# Tuning a nanobody against an SseB N-terminal domain protein

The starting design is a 112-residue nanobody modelled against an SseB protein N-terminal domain-containing protein from Streptomycetaceae. All structures and changes in binding described here are computed, and none has been confirmed by measurement.

Target sequence: MRDTGRGLAERLAESHEGRLDGAALVGEFRRALVLVPLIEEAVWSADSGGVRWVYAFTSEESLGRFLAARGVGPGAEARYMRVYGARLLDVAVPAVGVPAGIAVDVAGPWPGLLPPVAGIVPPTAVAA

Starting nanobody: EVQLVESGGGLVQAGGSLRLSCVASGITLSDSLLAWYRQPPGNERDWVATIFGSNTYYADSVKGRFTVSRDNAKNTLYLQMNSLEPEDTATYYCWDPLNKIWGQGTLVTVSS

Co-folded model of the target and the binder:
Amino acid sequence: MRDTGRGLAERLAESHEGRLDGAALVGEFRRALVLVPLIEEAVWSADSGGVRWVYAFTSEESLGRFLAARGVGPGAEARYMRVYGARLLDVAVPAVGVPAGIAVDVAGPWPGLLPPVAGIVPPTAVAA
Amino acid sequence: EVQLVESGGGLVQAGGSLRLSCVASGITLSDSLLAWYRQPPGNERDWVATIFGSNTYYADSVKGRFTVSRDNAKNTLYLQMNSLEPEDTATYYCWDPLNKIWGQGTLVTVSS
Repeated sequence: MRDTGRGLAERLAESHEGRLDGAALVGEFRRALVLVPLIEEAVWSADSGGVRWVYAFTSEESLGRFLAARGVGPGAEARYMRVYGARLLDVAVPAVGVPAGIAVDVAGPWPGLLPPVAGIVPPTAVAA
Repeated sequence: EVQLVESGGGLVQAGGSLRLSCVASGITLSDSLLAWYRQPPGNERDWVATIFGSNTYYADSVKGRFTVSRDNAKNTLYLQMNSLEPEDTATYYCWDPLNKIWGQGTLVTVSS
């Protein structure tokens, strides 16, 4: 997945600088291997702004910062899985059961949102 | 049109405090994700802090000194900066990744 020499985190930075459009970012996310934290054997998600957001991370560093902020510190076991972004979008997001998007690297230097709109998430996960 | 406007920057002595504001117009700042960045003179833009829902996240260099918060009734994001150091000198920007917009920036200068 990294045969281009560029990672998803660099693509997120490019998007912040206006040098990568949203469709291109979605494509890069789909091809990236991301870290997805689990809580009680389900993907960790949260409601914010009237939308359900599934968390994804580009590095163990950004995931670690998130976990620490959420009280999962040195004395607690942390569970996460590594999945391609495409699988997260096409399988895990619809399984949430409500309109849902992805929040990427919320505790990292280049946070991003993949909103629950047509062209980003499957039709059953699109917000009205 | 959608705009983010930062204010509250200025000159402050080391050890002092400032509170920055970022007011949105043309959109409602939601409970989604909003972030603060800073660009020191002659350097790249660095992440400072993020607020997402009720959770906050901080770069290591500012953790414990800076606090990000939001007042939805005023459509405003805040950055409270305490124990300022000369290394905190930078132009501070707010960022809305959903709408993909940056603010215009507010300059903070910390003198020794």

Residues are numbered sequentially along each chain, without an antibody numbering scheme.

The nanobody sits across target strands, helices and a loop. In CDR1, Asp31 hydrogen-bonds through its backbone to target Ser48, and Leu33 rests on target Pro111 and Leu113. In CDR2, Phe52 lies against target Trp53, Tyr55, Ala103 and Val106, Asn55 hydrogen-bonds to target Arg70, and Tyr57 covers target Phe66, Ala69, Val106 and Ala107. Framework Tyr37 and Trp47 meet the target loop around Pro109, while CDR3 Trp95 and framework Trp102 hydrogen-bond to target His16.

Each trial makes one or more substitutions in the template, meaning the best design so far, and is compared with it.

## Trial 1: Thr28Ser/Pro97Lys/Leu98Asn

Thr28 in CDR1 and Pro97 in CDR3 have no steady target contact, while Leu98 leans on target Leu113 and Pro115. Together, the substitutions are predicted to boost binding, and this variant becomes the template.

Lys97 hydrogen-bonds to the backbone of target Pro111 and lies along Leu113. Asn98 only grazes Leu113, and Ser28 stays clear. Elsewhere, nanobody Phe52 gains target Leu113 but loses Tyr55 and Ala103, and nanobody Tyr37 leaves target Trp110. Lysine's reach may help, but no substitution can be credited separately.

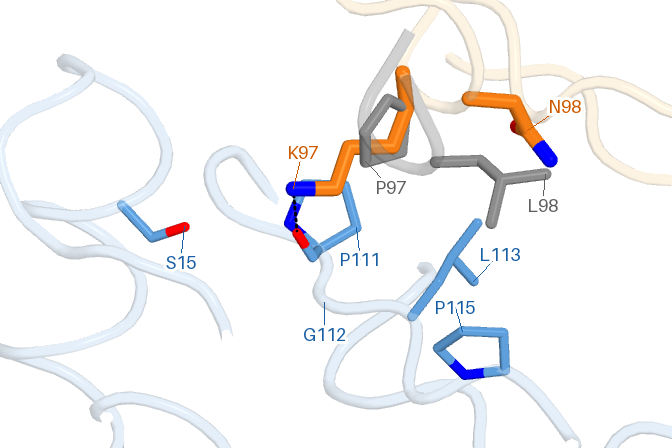
Pro97Lys and Leu98Asn near target Pro111, Leu113 and Pro115, with old side chains gray, new ones orange and target residues blue. These views use one predicted model apiece and draw its polar contacts as dashes; the text follows the consensus of the predictions, so the two can differ.

## Trial 2: Asp31His/Asn55Asp/Lys97Leu

In the template, Asp31 hydrogen-bonds to target Ser48 and Gly49, Asn55 to target Arg70, and Lys97 to target Pro111. Predicted affinity falls sharply.

The pose shifts. His31 keeps Gly49 but loses the Ser48 bond, Asp55 forms a salt bridge with Arg70, and Leu97 touches target Pro111, Gly112 and Leu113. An attractive new charge pair evidently does not guarantee a better interface.

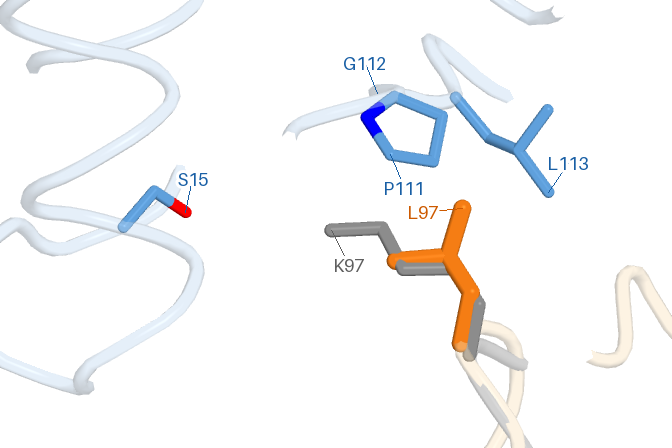
Lys97Leu beside target Ser15, Pro111, Gly112 and Leu113.

## Trial 3: Asp31His

Here only Asp31 changes, at its contact with target Ser48 and Gly49. The variant comes out far behind in the prediction.

No reliable pose emerges. The imidazole may be a poor match for the backbone of this glycine-rich turn, and this substitution alone could account for the previous result.

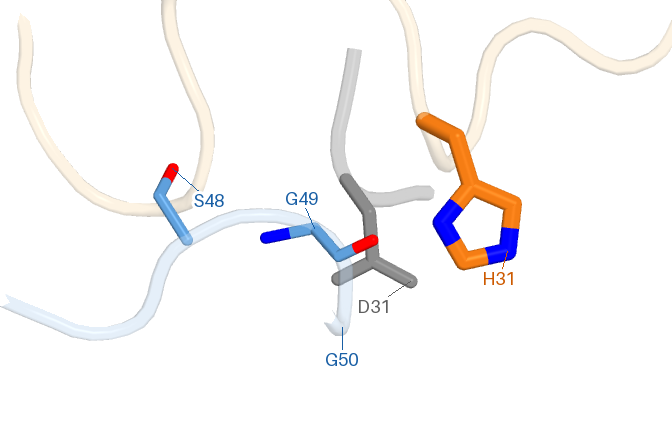
Asp31His beside target Ser48, Gly49 and Gly50.

## Trial 4: Thr50Leu

Thr50 in CDR2 just brushes target Val106 and Gly108. Leucine is computed to be strongly unfavorable.

Leu50 reaches target Val106 and Pro111, but nanobody Phe52 loses its contact with Val106. The larger side chain probably crowds a neighbor that already fits well.

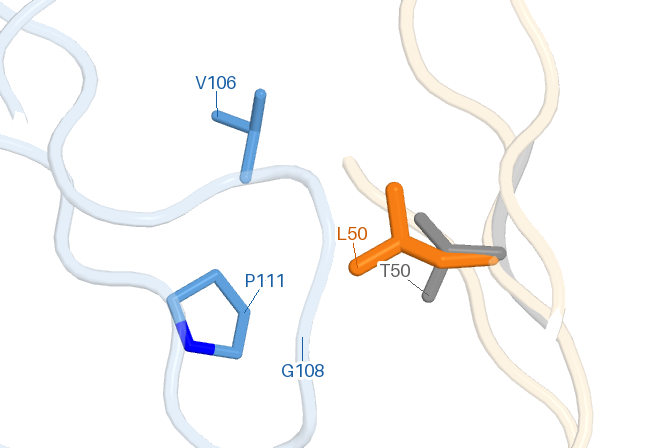
Thr50Leu among target Val106, Gly108 and Pro111.

## Trial 5: Asp31Asn

This substitution swaps carboxylate for amide where Asp31 meets target Ser48 and Gly49. It is expected to hurt considerably.

The complex cannot be modelled with confidence. Asparagine is almost the same size as aspartate, so charge or hydrogen-bond acceptance probably matters as well as shape.

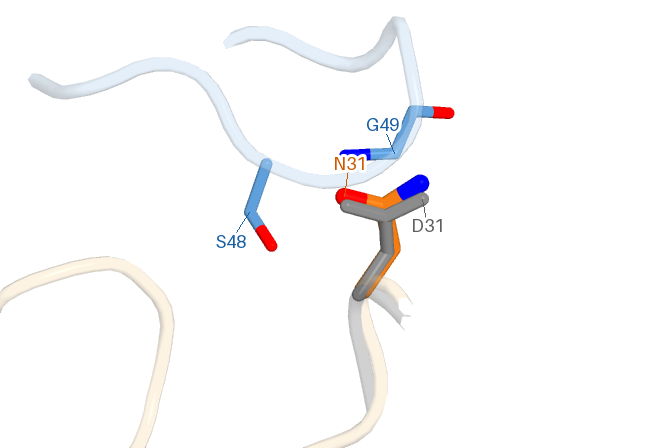
Asp31Asn overlaid on the template's pose near target Ser48 and Gly49.

## Trial 6: Phe52Tyr

Phe52 nestles among target Ser48, Trp53, Val106 and Leu113. Adding a hydroxyl is predicted to diminish binding greatly.

The variant has no dependable placement. This mostly nonpolar pocket may offer neither room nor a partner for a polar group.

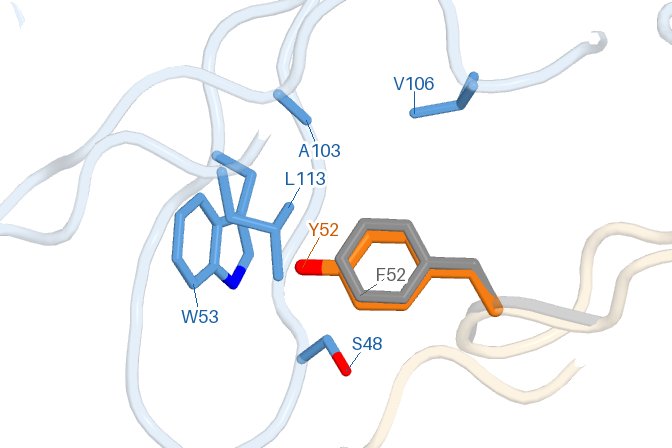
Phe52Tyr overlaid on the template's pose near target Trp53, Val106 and Leu113.

## Trial 7: Lys97Ile

Lys97 bonds to the backbone of target Pro111 and rests on Leu113. With isoleucine, predicted affinity is essentially unchanged, and the template keeps lysine.

Ile97 lies against target Pro111, Gly112 and Leu113, and nanobody Leu33 picks up target Val106. Nonpolar contact seems to offset the lost hydrogen bond, suggesting that the positive charge is dispensable.

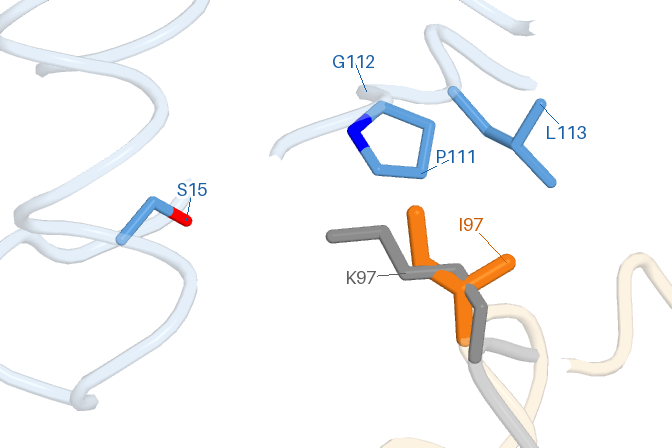
Lys97Ile beside target Pro111, Gly112 and Leu113.

## Trial 8: Phe52Asp

Aspartate replaces the Phe52 ring that contacts target Trp53, Val106 and Leu113. The prediction puts this variant far behind.

Its pose is uncertain. Losing the ring and burying a charge among hydrophobic residues would both be costly, which agrees with the tyrosine result.

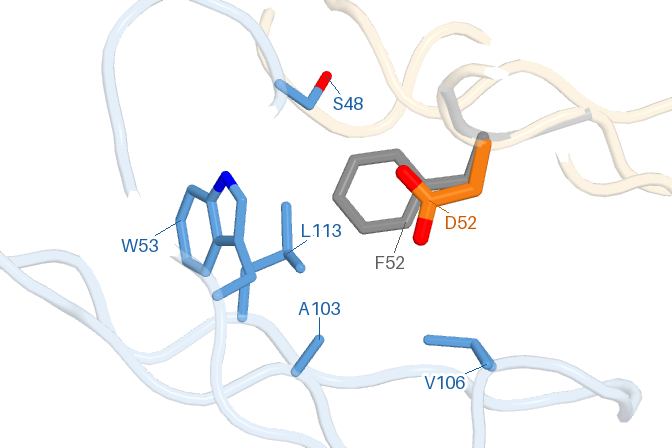
Phe52Asp overlaid on the template's pose near target Trp53, Val106 and Leu113.

## Trial 9: Asp31Glu/Tyr57Phe/Trp95Leu

Asp31 contacts target Ser48 and Gly49, Tyr57 covers target Phe66, Ala69, Val106 and Ala107, and Trp95 touches target His16 and Pro111. The combination is computed to be highly unfavorable.

No convincing complex results. Glutamate may overreach at a sensitive position, but the lost hydroxyl and indole could also contribute.

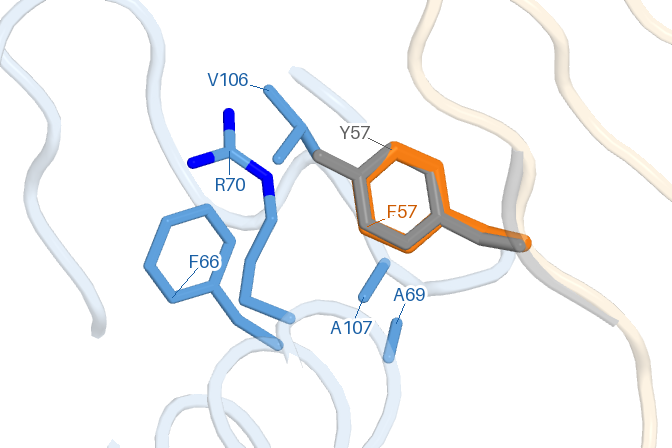
Tyr57Phe overlaid on the template's pose near target Phe66, Ala69 and Arg70.

## Trial 10: Gly53Ala

Gly53 in CDR2 makes only glancing contact with target Ser48. Alanine comes out ahead in the prediction and is carried into the template.

Ala53 lightly touches target Ala46, Asp47, Ser48 and Tyr55. Nanobody Phe52 regains target Tyr55 and Ala103, and Tyr57 now meets target Arg70. The methyl may fill a small gap or restrict the flexible loop, settling its aromatic neighbors against the target.

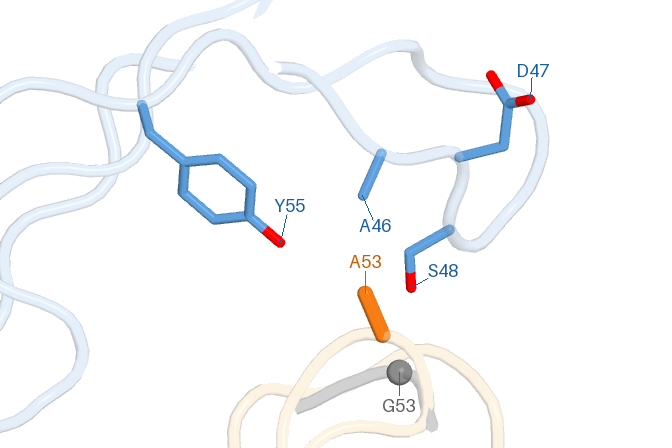
Gly53Ala beside target Ala46, Asp47, Ser48 and Tyr55.

## Trial 11: Tyr57His

Tyr57 now spans target Phe66, Ala69, Arg70, Val106 and Ala107. Predicted affinity falls with histidine.

His57 hydrogen-bonds to Arg70 and keeps Phe66, Val106 and Ala107, but loses Ala69. Nanobody Phe52 also leaves target Leu113, while Asp31 gains packing against target Ser48. The smaller, more polar ring probably covers this patch less well.

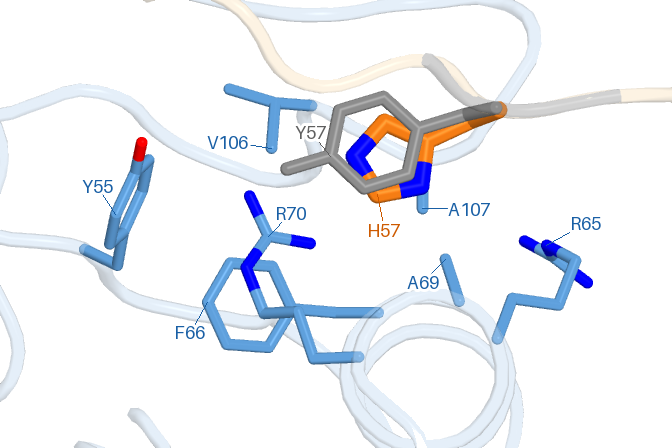
Tyr57His among target Phe66, Ala69, Arg70, Val106 and Ala107.

## Trial 12: Asp31Thr

Asp31 still holds target Ser48 and Gly49 in the current template. Threonine is predicted to diminish binding severely.

Its contacts cannot be assigned with confidence. Like histidine and asparagine, threonine lacks the carboxylate that seems to suit this turn.

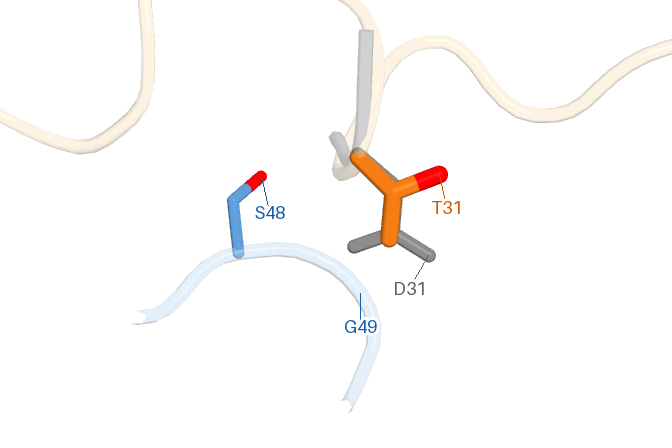
Asp31Thr overlaid on the template's pose near target Ser48 and Gly49.

## Trial 13: Asp31Ser/Phe52Leu/Tyr57Asn

Asp31 sits at target Gly49, Phe52 in the pocket by target Trp53, and Tyr57 against target Phe66. These substitutions are expected to hurt badly.

The nanobody finds no reliable position. Removing the carboxylate and both rings probably weakens several supports at once, though their shares cannot be separated.

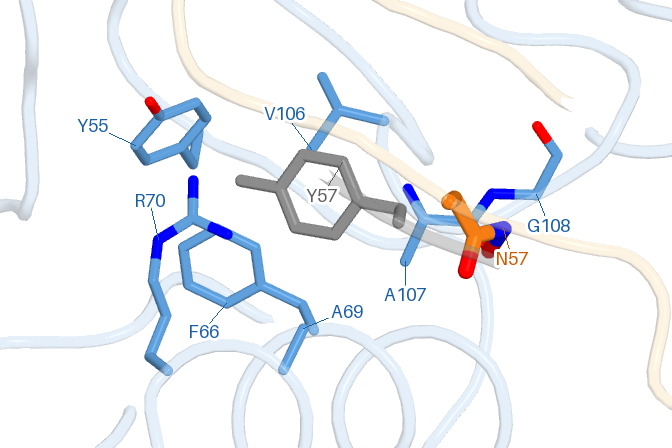
Tyr57Asn near target Phe66, Ala69, Arg70 and Val106.

## Trial 14: Leu33Thr

Leu33 in CDR1 rests on target Pro111 and Leu113. Predicted affinity drops steeply with threonine.

The pose becomes uncertain. A shorter, partly polar side chain probably leaves this hydrophobic surface poorly covered.

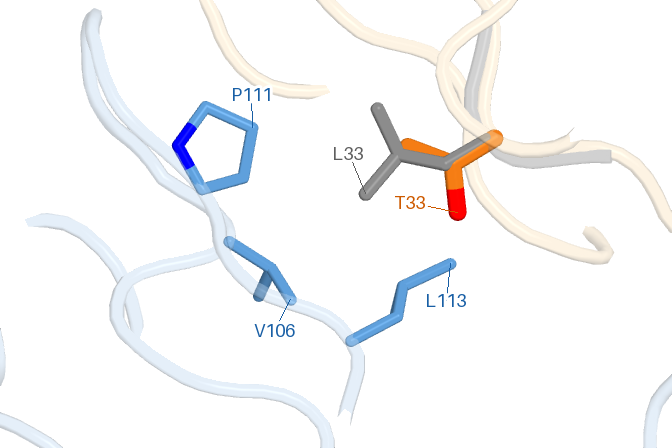
Leu33Thr overlaid on the template's pose near target Val106, Pro111 and Leu113.

## Trial 15: Asp31Tyr/Thr50Asn/Phe52Val

Asp31 bonds to target Ser48 and Gly49, Thr50 skims target Val106 and Gly108, and Phe52 fills the pocket lined by target Trp53, Tyr55, Ala103, Val106 and Leu113. This variant trails by a wide margin in the prediction.

No trustworthy pose appears. Tyrosine may crowd the turn and valine may underfill the pocket, while the effect of Asn50 is unknown.

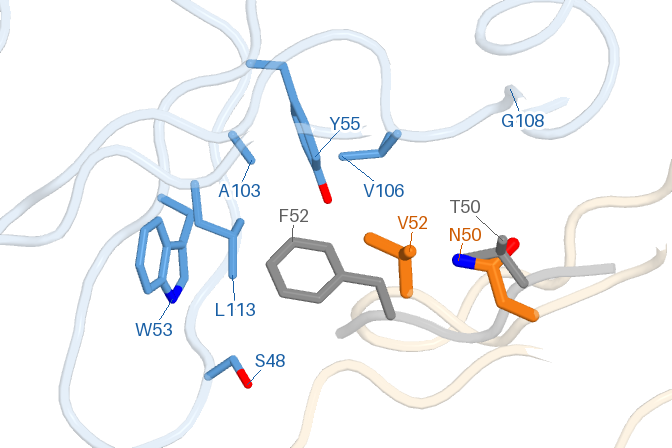
Phe52Val and Thr50Asn overlaid on the template's pose near target Trp53, Val106 and Gly108.

## Trial 16: Leu33Pro/Phe52Ser/Asn55Leu

Leu33 and Phe52 both touch target Leu113, and Asn55 hydrogen-bonds to target Arg70. Replacing them is computed to be very unfavorable.

The model settles on no clear arrangement. Proline and serine offer less nonpolar surface, and a leucine side chain cannot hydrogen-bond to arginine, so any of them could contribute.

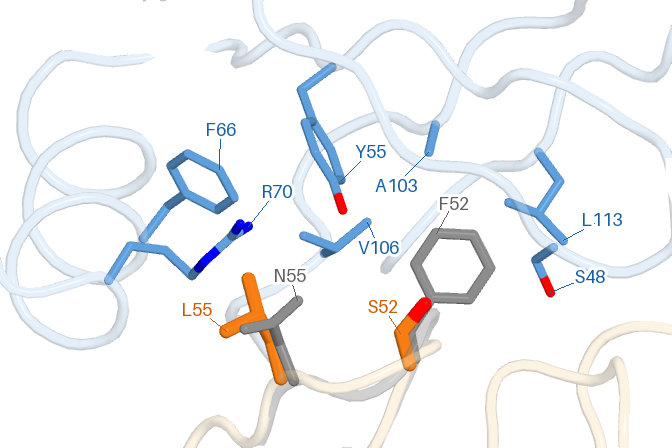
Phe52Ser and Asn55Leu overlaid on the template's pose near target Tyr55, Arg70 and Val106.

## Trial 17: Leu33Ile/Thr50Asn/Phe52Leu

Leu33 contacts target Pro111 and Leu113, while Thr50 and Phe52 flank target Val106. The set is expected to hurt substantially.

Again the placement is unreliable. Positions 33 and 52 remain hydrophobic, so shape may matter there, although Asn50 could also be responsible.

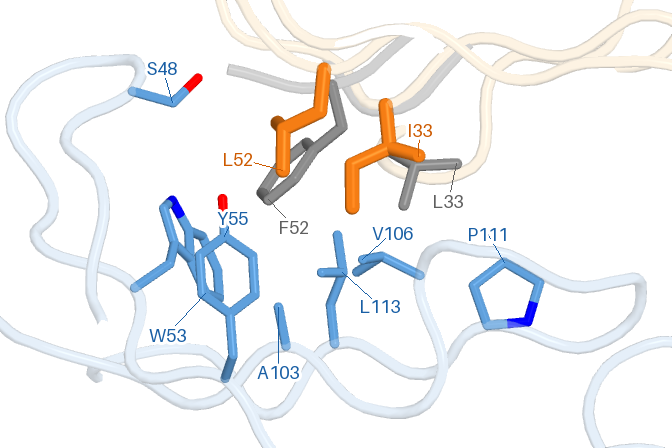
Phe52Leu and Leu33Ile overlaid on the template's pose near target Trp53, Pro111 and Leu113.

## Trial 18: Tyr57Pro

Tyr57 bridges the target's Phe66 helix and its Val106 loop. Proline is predicted to diminish binding drastically.

No pose is well supported. Proline gives up far more surface than histidine does, and it may also distort the nanobody's backbone.

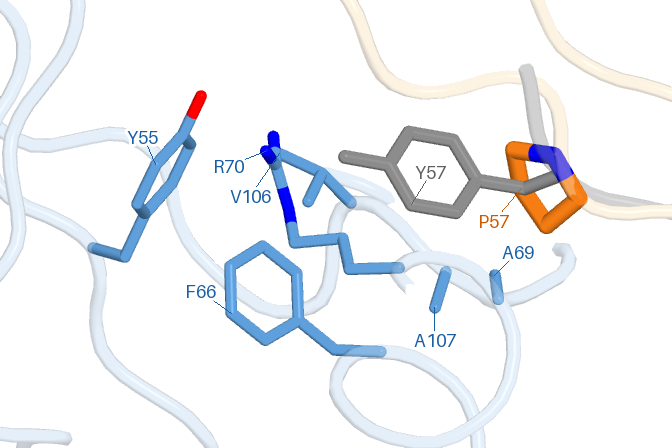
Tyr57Pro near target Phe66, Ala69, Arg70, Val106 and Ala107.

## Trial 19: Leu33Tyr

Tyrosine replaces Leu33 against target Pro111 and Leu113. Predicted affinity falls a long way.

The variant lacks a credible pose. Together with the threonine result, this suggests a nonpolar space sized for leucine.

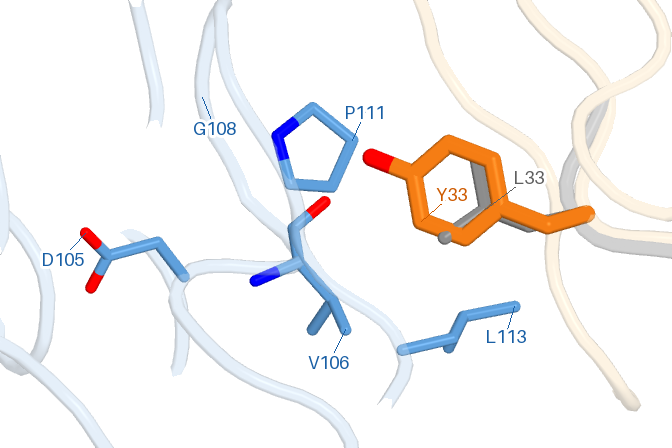
Leu33Tyr overlaid on the template's pose near target Val106, Pro111 and Leu113.

## The resulting design

The best design is the template from trial 10, carrying Thr28Ser/Gly53Ala/Pro97Lys/Leu98Asn. It comes out far ahead of the start in the prediction, and its interface is modelled with confidence.

Final nanobody: EVQLVESGGGLVQAGGSLRLSCVASGISLSDSLLAWYRQPPGNERDWVATIFASNTYYADSVKGRFTVSRDNAKNTLYLQMNSLEPEDTATYYCWDKNNKIWGQGTLVTVSS

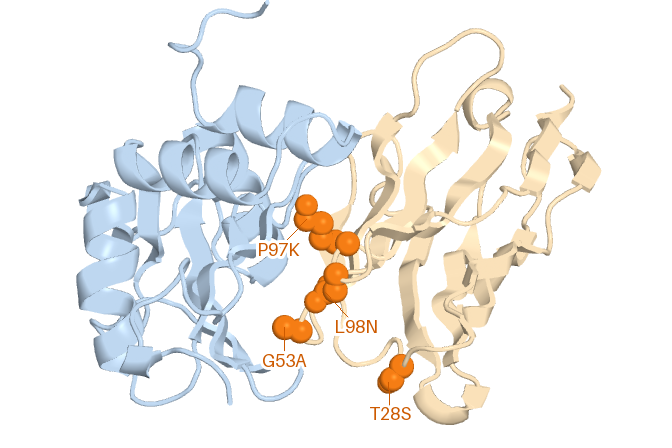
The whole final complex, with the target pale blue, the nanobody pale orange and side chains that differ from the start as orange spheres.

## What this target wants from a binder

The predictions favor a closely fitted nonpolar core. Nanobody Phe52 occupies the pocket by target Trp53, Val106 and Leu113, Leu33 covers target Pro111 and Leu113, and Tyr57 spreads a broad ring between target Phe66 and Ala107. Beside this core, they favor aspartate at nanobody position 31, facing target Ser48 and Gly49.

In CDR2, the models prefer alanine to glycine at 53 and threonine to leucine at 50. Position 97 accepts either lysine or isoleucine along target Pro111 to Leu113. Nanobody Tyr37, Trp47, Asn55, Trp95 and Trp102 also contact the target, but none is tested alone.

The predictions argue against polar groups at 52, a smaller or bulkier polar residue at 33, shrinking the ring at 57, and replacing Asp31, even with asparagine. A new contact is worth having, in these models, only if the neighboring side chains keep their fit.